Substitutions in an antibody Fv against MMS2

The target is the ubiquitin-conjugating enzyme variant MMS2: MSKVPRNFRLLEELEKGEKGFGPESCSYGLADSDDITMTKWNGTILGPPHSNHENRIYSLSIDCGPNYPDSPPKVTFISKINLPCVNPTTGEVQTDFHTLRDWKRAYTMETLLLDLRKEMATPANKKLRQPKEGETF

The starting Fv is: VH: EVQLVQSGAEVKKPGESLKISCKGSGYTFTLYAIAWVRQMPGKGLEWMGMIIISELFARYSPSFQGQVTISADKSITTAYLQWSSLKASDTAMYYCARRRLLGSGIEDYWGQGTLVTVSS VL: DIVMTQTPLSSPVTLGQPASISCRSSQSLLVRNGDTFLSWLQQRPGQPPRLLIYKVSNRYSGVPDRFSGSGAGTDFTLKISRVEAEDVGVYYCMQSGTLLDTFGGGTKVEIK

The two are predicted to dock like this:
């Protein structure tokens, strides 16, 4: 089987995100519903329970470049967060975050959002002091 | 003006191959898909599949997967529907349609149809 | 696959009178962003299909305002307020909210 090309893969991800078959804790969709390049996406993460992120809704920007999914997307938190894998000035998820570092073509925007959510719940991170809810980078 | 012009009617025998065409004009061909739709005599419409032109990547309805090949040539803005071995049950009208990929995701312009008759 | 079921199968109508066509989907067509990718097509005798209505209620360019669409979730309706002779043909609903489009079985509108 030939590899599924970028645009078809993004249409499949769009379908899954639009139908709501993904996890309730994360969502994503096109930033502009008319963007035929499907480059700019919005994501949300519900902060995990039993953490200082609990019940917060985090907004993210996801940029799927021309080499997606062979290359990972660029991911930036819009909502302020204190998380070691997130640049404290810009909100950018650092490229050494394991999902981005070990990126595989099979990974999706859903994979990425779920992995970031799991990162919030780790023992090292779940009790980190968080910025005031509602602040943005 | 957006137009989709299909190749002419075909009369074939079972076991023969066939490739019919759909030429698009009046729009940017690579920004859309071309869908193929079958209509058997006296019956309704059946969606067969589409090709995403920018990537030349085809997606098929499960009922038609492995039964036909959908392809395109960007340089002449033409999509194709192809059988390697026709059956009498392939007798039908075949339409191509321009399909939007985003927004409404709809077949907004249709070709005139190609009648394919397969009989011994 | 999402199954689309149309009723009635045939709708004979007196000229100038209204017609109403129903379409039901096997699953909700509402997506998270609030859109519903339900369309109506018209196929006049001997002609290819043409798009009439998209996203439930939006008339496509050049479609007369006697055509209107409504509905939500799984239940949708196409209405022709005053049927004209040129409206004879078969009408199909179609869903395109997945990468596998599906059509209803069709409803024949004819003048009695």
């Amino acid at each position: 089987m030939s590899k599924v090309p970028r645009n078809f893969r993004l249409l499949e991800e769009l379908e899954k995100g639009e139908k709501g078959f993904g996890p309730e804790s994360c969502s994503y969709g096109l930033a502009d519903s008319d963007d035929i390049t499907m480059t700019k996406w919005n994501g949300t993460i519900l902060g995990p329970p039993h953490s200082n992120h609990e019940n917060r809704i985090y907004s993210l920007s996801i940029d799927c470049g021309p080499n997606y999914p062979d290359s990972p997307p660029k991911v930036t938190f819009i909502s302020k967060i204190n998380l070691p894998c997130v640049n404290p000035t810009t909100g950018e998820v650092q490229t050494d975050f394991h999902t981005l570092r070990d990126w595989k073509r099979a990974y999706t925007m859903e994979t990425l959002l779920l992995d970031l959510r799991k990162e919030m719940a780790t023992p090292a991170n779940k009790k980190l002091r968080q910025p005031k809810e509602g602040e943005t980078f | 003006e957006v137009q989709l012009v299909q190749s002419g009617a075909e009369v074939k025998k079972p076991g023969e191959s066939l490739k019919i065409s759909c030429k698009g004009s009046g729009y940017t061909f690579t920004l859309y898909a071309i869908a193929w739709v079958r209509q058997m005599p006296g019956k309704g419409l059946e969606w067969m599949g589409m090709i995403i032109i920018s990537e030349l990547f085809a997606r098929y309805s499960p009922s038609f997967q492995g039964q036909v090949t959908i392809s395109a040539d960007k340089s002449i803005t033409t999509a194709y529907l192809q059988w390697s071995s026709l059956k009498a049950s392939d007798t039908a009208m075949y339409y191509c349609a321009r399909r939007r990929l985003l927004g409404s995701g709809i077949e907004d312009y249709w070709g005139q149809g190609t009648l394919v008759t397969v009989s011994s | 696959d999402i199954v689309m079921t149309q009723t009635p199968l045939s709708s004979p109508v007196t000229l100038g009178q209204p017609a109403s066509i129903s379409c039901r989907s096997s699953q909700s067509l509402l997506v998270r962003n609030g859109d519903t990718f339900l369309s109506w097509l018209q196929q006049r005798p001997g002609q290819p299909p043409r798009l009439l209505i998209y996203k439930v209620s939006n008339r496509y360019s050049g479609v007369p305002d006697r055509f209107s669409g409504s509905g939500a979730g799984t239940d949708f309706t196409l209405k022709i307020s005053r049927v004209e002779a040129e409206d004879v043909g078969v009408y199909y609903c179609m869903q395109s909210g997945t990468l596998l489009d599906t059509f209803g079985g069709g409803t024949k509108v004819e003048i009695k």

The site centres on a helix near the target's N-terminus, which presents hydrophobic F8 and L11 alongside acidic E12, E15 and E18. Target V4 and P5 lead into this helix, and L30, I36 and M38 form another hydrophobic patch. In the starting design, CDR-H2 covers the beginning of the helix, CDR-L3 and CDR-L1 follow it to its far end, and CDR-H1 and CDR-H3 rest on the I36 patch.

Antibody residues are always labelled heavy or light, and all others belong to the target. Numbering is sequential along each chain. All structures and outcomes here come from computation, and none has been measured at the bench. Each mutant is compared with the template, meaning the best design up to that point.

If heavy F57L is tested, it should come out behind the starting template. In CDR-H2, the ring of heavy F57 lies against target V4, P5 and F8, spanning the N-terminal loop and the helix. The leucine mutant cannot be placed reliably, so its contacts are unknown. Leucine is still hydrophobic, but it probably lacks the breadth to cover that surface.

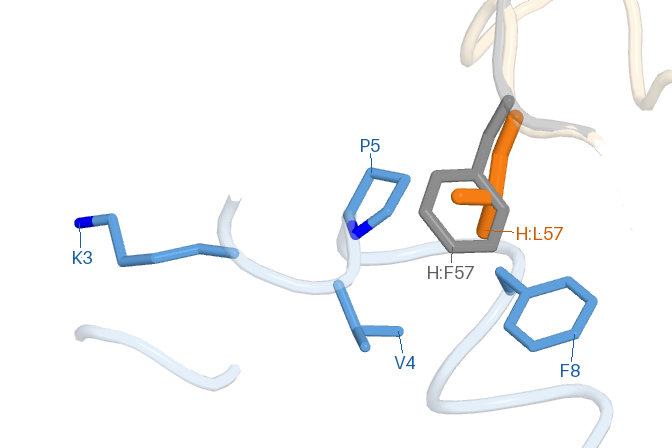
Heavy F57L laid onto the template's pose, with the old side chain in gray, the new one in orange, and target K3, V4, P5 and F8 in blue. Dashes in these pictures mark polar contacts in a single prediction; the description keeps to bonds found in a majority of the models.

The heavy G103K mutant looks like a step backward in the prediction. Heavy G103, in CDR-H3, only grazes target S33, and the lysine version gives no dependable structure. With target D34 nearby, a positive charge might seem attractive, but the loop may need glycine's flexibility or small size. The contacts do not settle the matter.

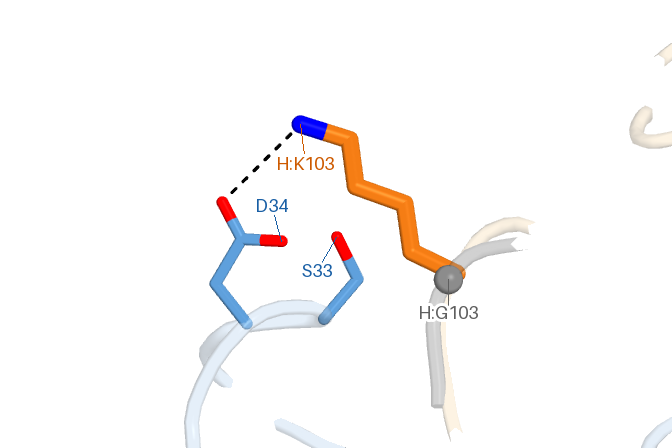
Heavy G103K beside target S33 and D34.

Against the template, the heavy E55Q variant loses on predicted affinity. Heavy E55, in CDR-H2, touches target P5 and N7 and hydrogen bonds to the backbone of R6, N7 and F8. Where the glutamine sits is uncertain. The first turn of a helix exposes backbone NH groups and carries a partial positive charge, so a carboxylate likely caps it better than a neutral amide of the same size.

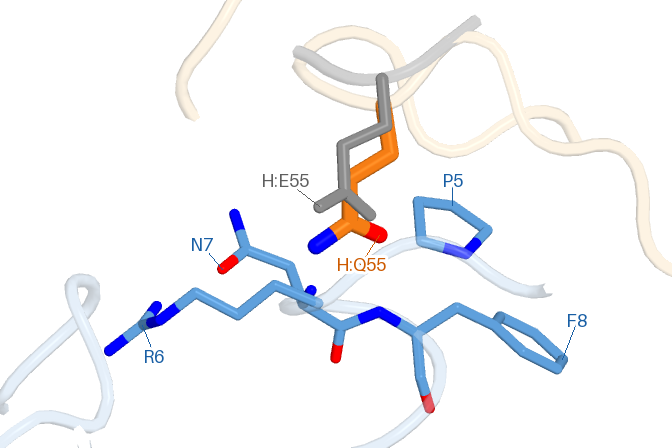
Heavy E55Q laid onto the template's pose, with target P5, R6, N7 and F8.

If we introduce light L99F, we can expect looser binding. Light L99, in CDR-L3, nestles against target F8, L11 and E12 on the face of the helix. No trustworthy arrangement emerges for phenylalanine. A plausible reading is that leucine already fills this space and a rigid ring crowds it.

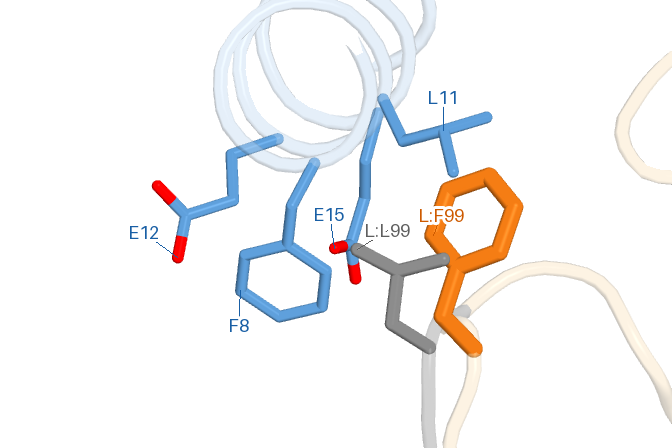
Light L99F with target F8, L11, E12 and E15.

If heavy F57Y is tested, it is predicted to come out ahead of the template. Tyrosine meets the same target residues as phenylalanine, namely V4, P5 and F8, which fits the idea that this surface prefers an aromatic ring. No hydrogen bond to the target appears for the added hydroxyl, so the contacts leave the gain itself unexplained. Heavy F57Y is carried forward into the template.

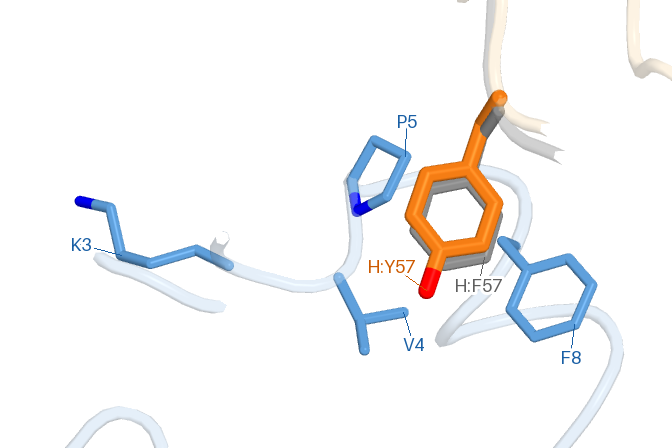
Heavy F57Y with target K3, V4, P5 and F8.

Honestly, the modelled heavy S54I mutant looks like a setback. Heavy S54, in CDR-H2, makes only glancing contact with target N7, and the isoleucine mutant has no well-defined placement. A bulky, branched hydrocarbon is probably a poorer neighbour for the asparagine amide than a small hydroxyl is. The serine stays.

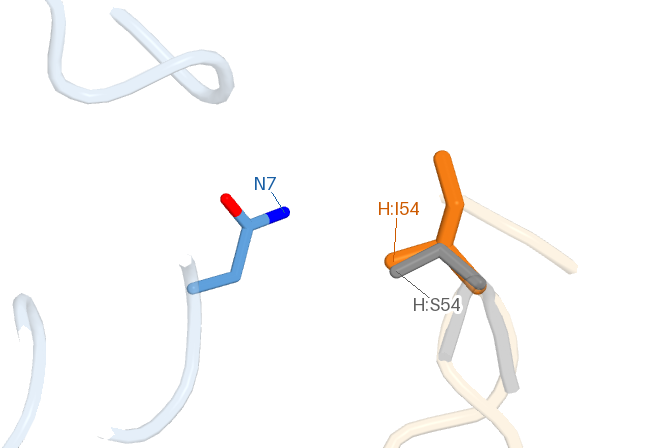
Heavy S54I beside target N7.

Against the template, the heavy I52L variant wins on computed affinity. At this CDR-H2 position isoleucine reaches only target F8, whereas leucine reaches N7 and L11 as well. Elsewhere, heavy M50 now meets F8, and light R32 gains a hydrogen bond to the backbone of target G17. Moving the branch point one carbon outward seems to let the same volume fit the helix more closely. The template now carries heavy I52L + F57Y.

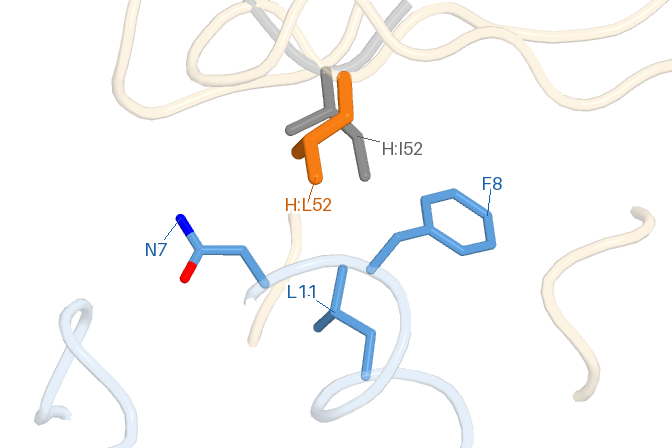
Heavy I52L with target N7, F8 and L11.

If we introduce heavy Y57A, the prediction is much looser binding. Alanine removes the ring that covers target V4, P5 and F8, and the complex can no longer be modelled with confidence. Tyrosine leads at this position, phenylalanine follows, and both aliphatic replacements lose ground, which suggests that a broad aromatic face is what matters.

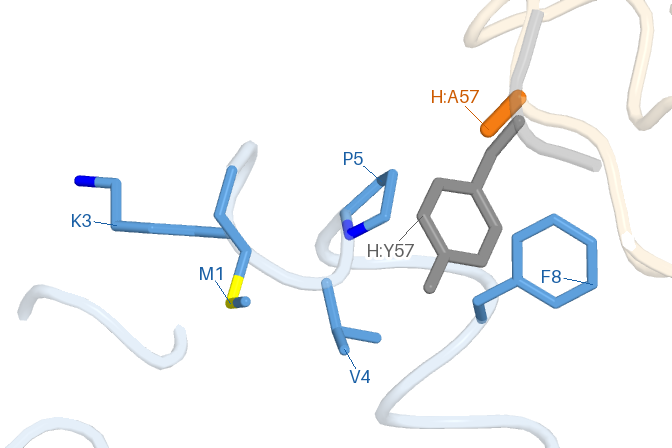
Heavy Y57A with target M1, K3, V4, P5 and F8.

If light G97S is tested, it should come out about level with the template. Glycine and serine alike only brush target E15 and K19 from this CDR-L3 position. Next door, light T98 picks up contact with K19 and light L99 gains a backbone hydrogen bond to E15, yet these additions bring no clear advantage. The substitution is not kept.

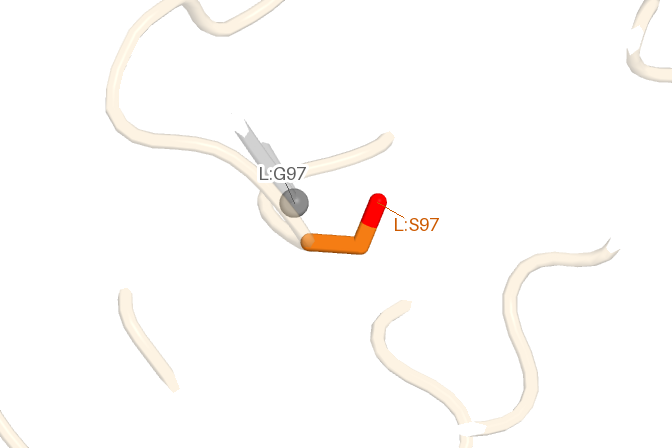
Light G97S, with no target residue near enough to be drawn.

The heavy L52F mutant looks like a large step backward in the calculation. Heavy L52 fits against target N7, F8 and L11, and with phenylalanine there is no credible pose to inspect. Since even the isomers leucine and isoleucine fare differently here, the space is probably sensitive to shape and ill suited to a ring.

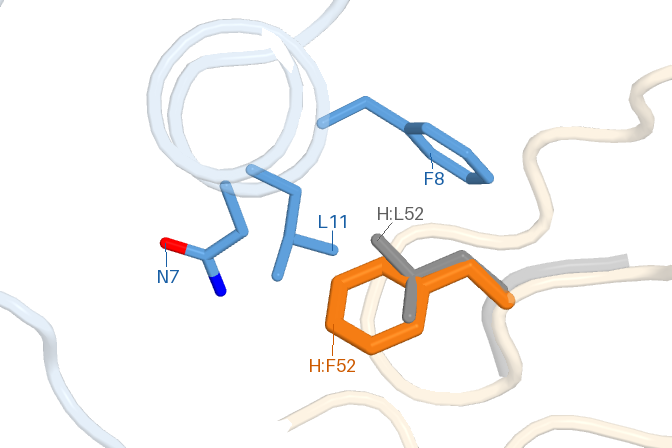
Heavy L52F with target N7, F8 and L11.

Against the template, the light R32L variant loses on modelled affinity. Light R32, in CDR-L1, lies against target E18 and G20, shares a backbone-to-backbone hydrogen bond with E18, and also bonds to the backbone of G17. Leucine preserves everything except the G17 bond. Losing that bond may contribute, as may removing a positive charge from the acidic end of the helix. The arginine is retained.

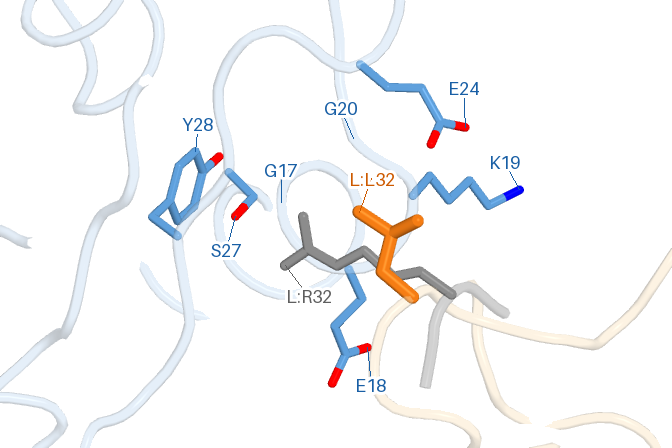
Light R32L among target residues including G17, E18, K19, G20 and E24.

If we introduce heavy G105R, we can expect much tighter binding. Heavy G105, in CDR-H3, has no consistent contact with the target, while arginine reaches across to form a salt bridge with E18. Light R32 gives up its bond to G17, but the new charge pair appears to more than repay that loss. The template becomes heavy I52L + F57Y + G105R.

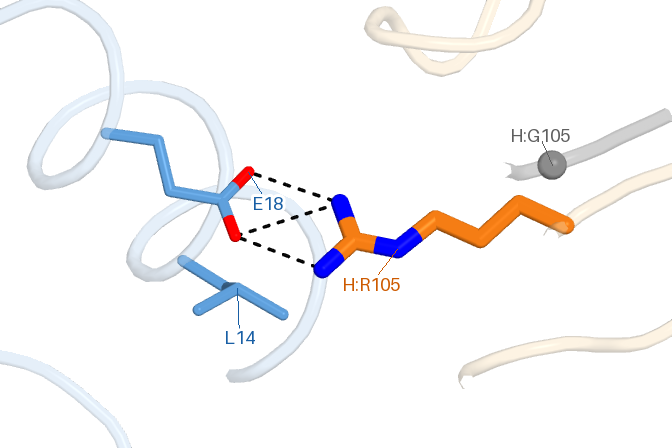
Heavy G105R with target L14 and E18.

If heavy L52F is tested on this updated template, it should come out behind. This time the mutant can be modelled: the ring keeps leucine's contacts with target F8 and L11 but drops N7. The penalty is milder than before, perhaps because heavy R105 helps hold the complex together. A loss in both backgrounds supports the view that leucine's shape suits this spot better than extra bulk.

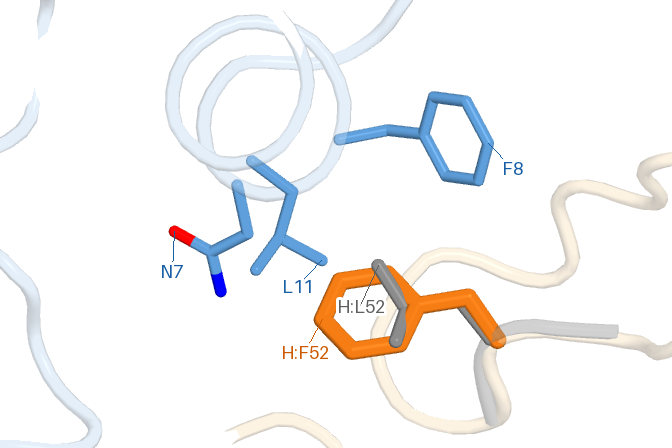
Heavy L52F in the updated template, with target N7, F8 and L11.

Honestly, the heavy R105S mutant looks like a major step backward in predicted binding. The salt bridge to target E18 disappears, and serine, like the original glycine, makes no lasting contact. This suggests that the benefit comes from arginine's reach and charge, and that merely replacing glycine is not enough. Heavy R105 stays.

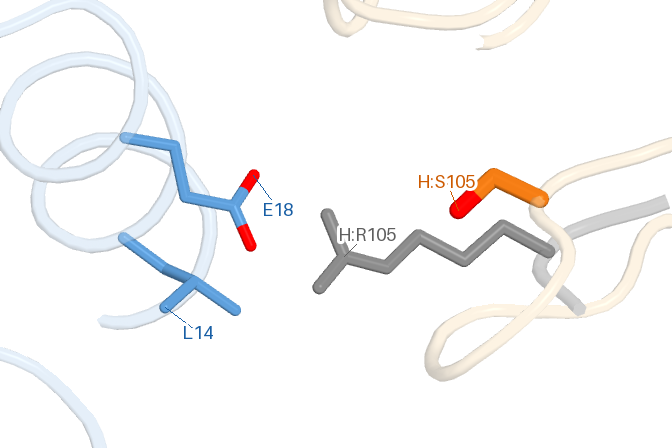
Heavy R105S with target L14 and E18.

The best design of the series is heavy I52L + F57Y + G105R, with the light chain unchanged: VH: EVQLVQSGAEVKKPGESLKISCKGSGYTFTLYAIAWVRQMPGKGLEWMGMILISELYARYSPSFQGQVTISADKSITTAYLQWSSLKASDTAMYYCARRRLLGSRIEDYWGQGTLVTVSS VL: DIVMTQTPLSSPVTLGQPASISCRSSQSLLVRNGDTFLSWLQQRPGQPPRLLIYKVSNRYSGVPDRFSGSGAGTDFTLKISRVEAEDVGVYYCMQSGTLLDTFGGGTKVEIK

It ranks far above the start, and its interface is predicted with confidence. Its model also shows heavy S54 hydrogen bonding to target N7, heavy R59 forming a salt bridge with E12, heavy L101 touching I36, and light L99 making a backbone hydrogen bond to E15. None of these can be assigned to a single one of the retained substitutions.

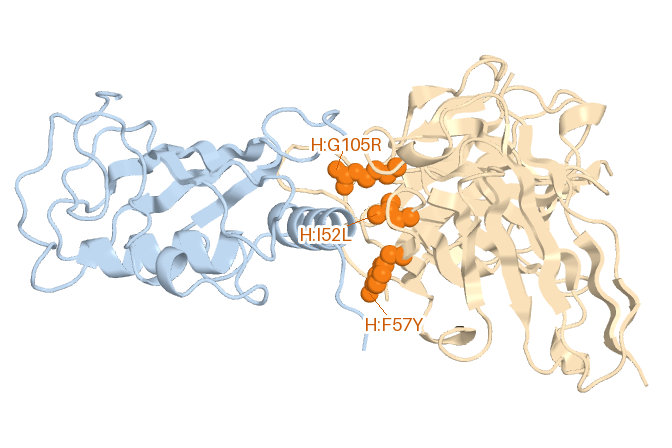
The whole final complex, with the target in pale blue, the Fv in pale orange, and the side chains that differ from the start as orange spheres.

The predictions favor a binder that surrounds target F8 with closely fitted side chains: an aromatic ring at heavy 57, preferably tyrosine, and leucines at heavy 52 and light 99. They also favor complementary charge at each end of the helix, with glutamate at heavy 55 capping its first turn, arginine at heavy 105 pairing with E18, and arginine at light 32 close by. Heavy R59 at E12 and the heavy L31, L101 and L102 cluster on the I36 patch also belong to the modelled interface, though no mutant probes them. The changes to avoid are phenylalanine at heavy 52 or light 99, loss of the ring at heavy 57, neutral replacements at heavy 55, heavy 105 or light 32, and bulky residues such as isoleucine at heavy 54 or lysine at heavy 103.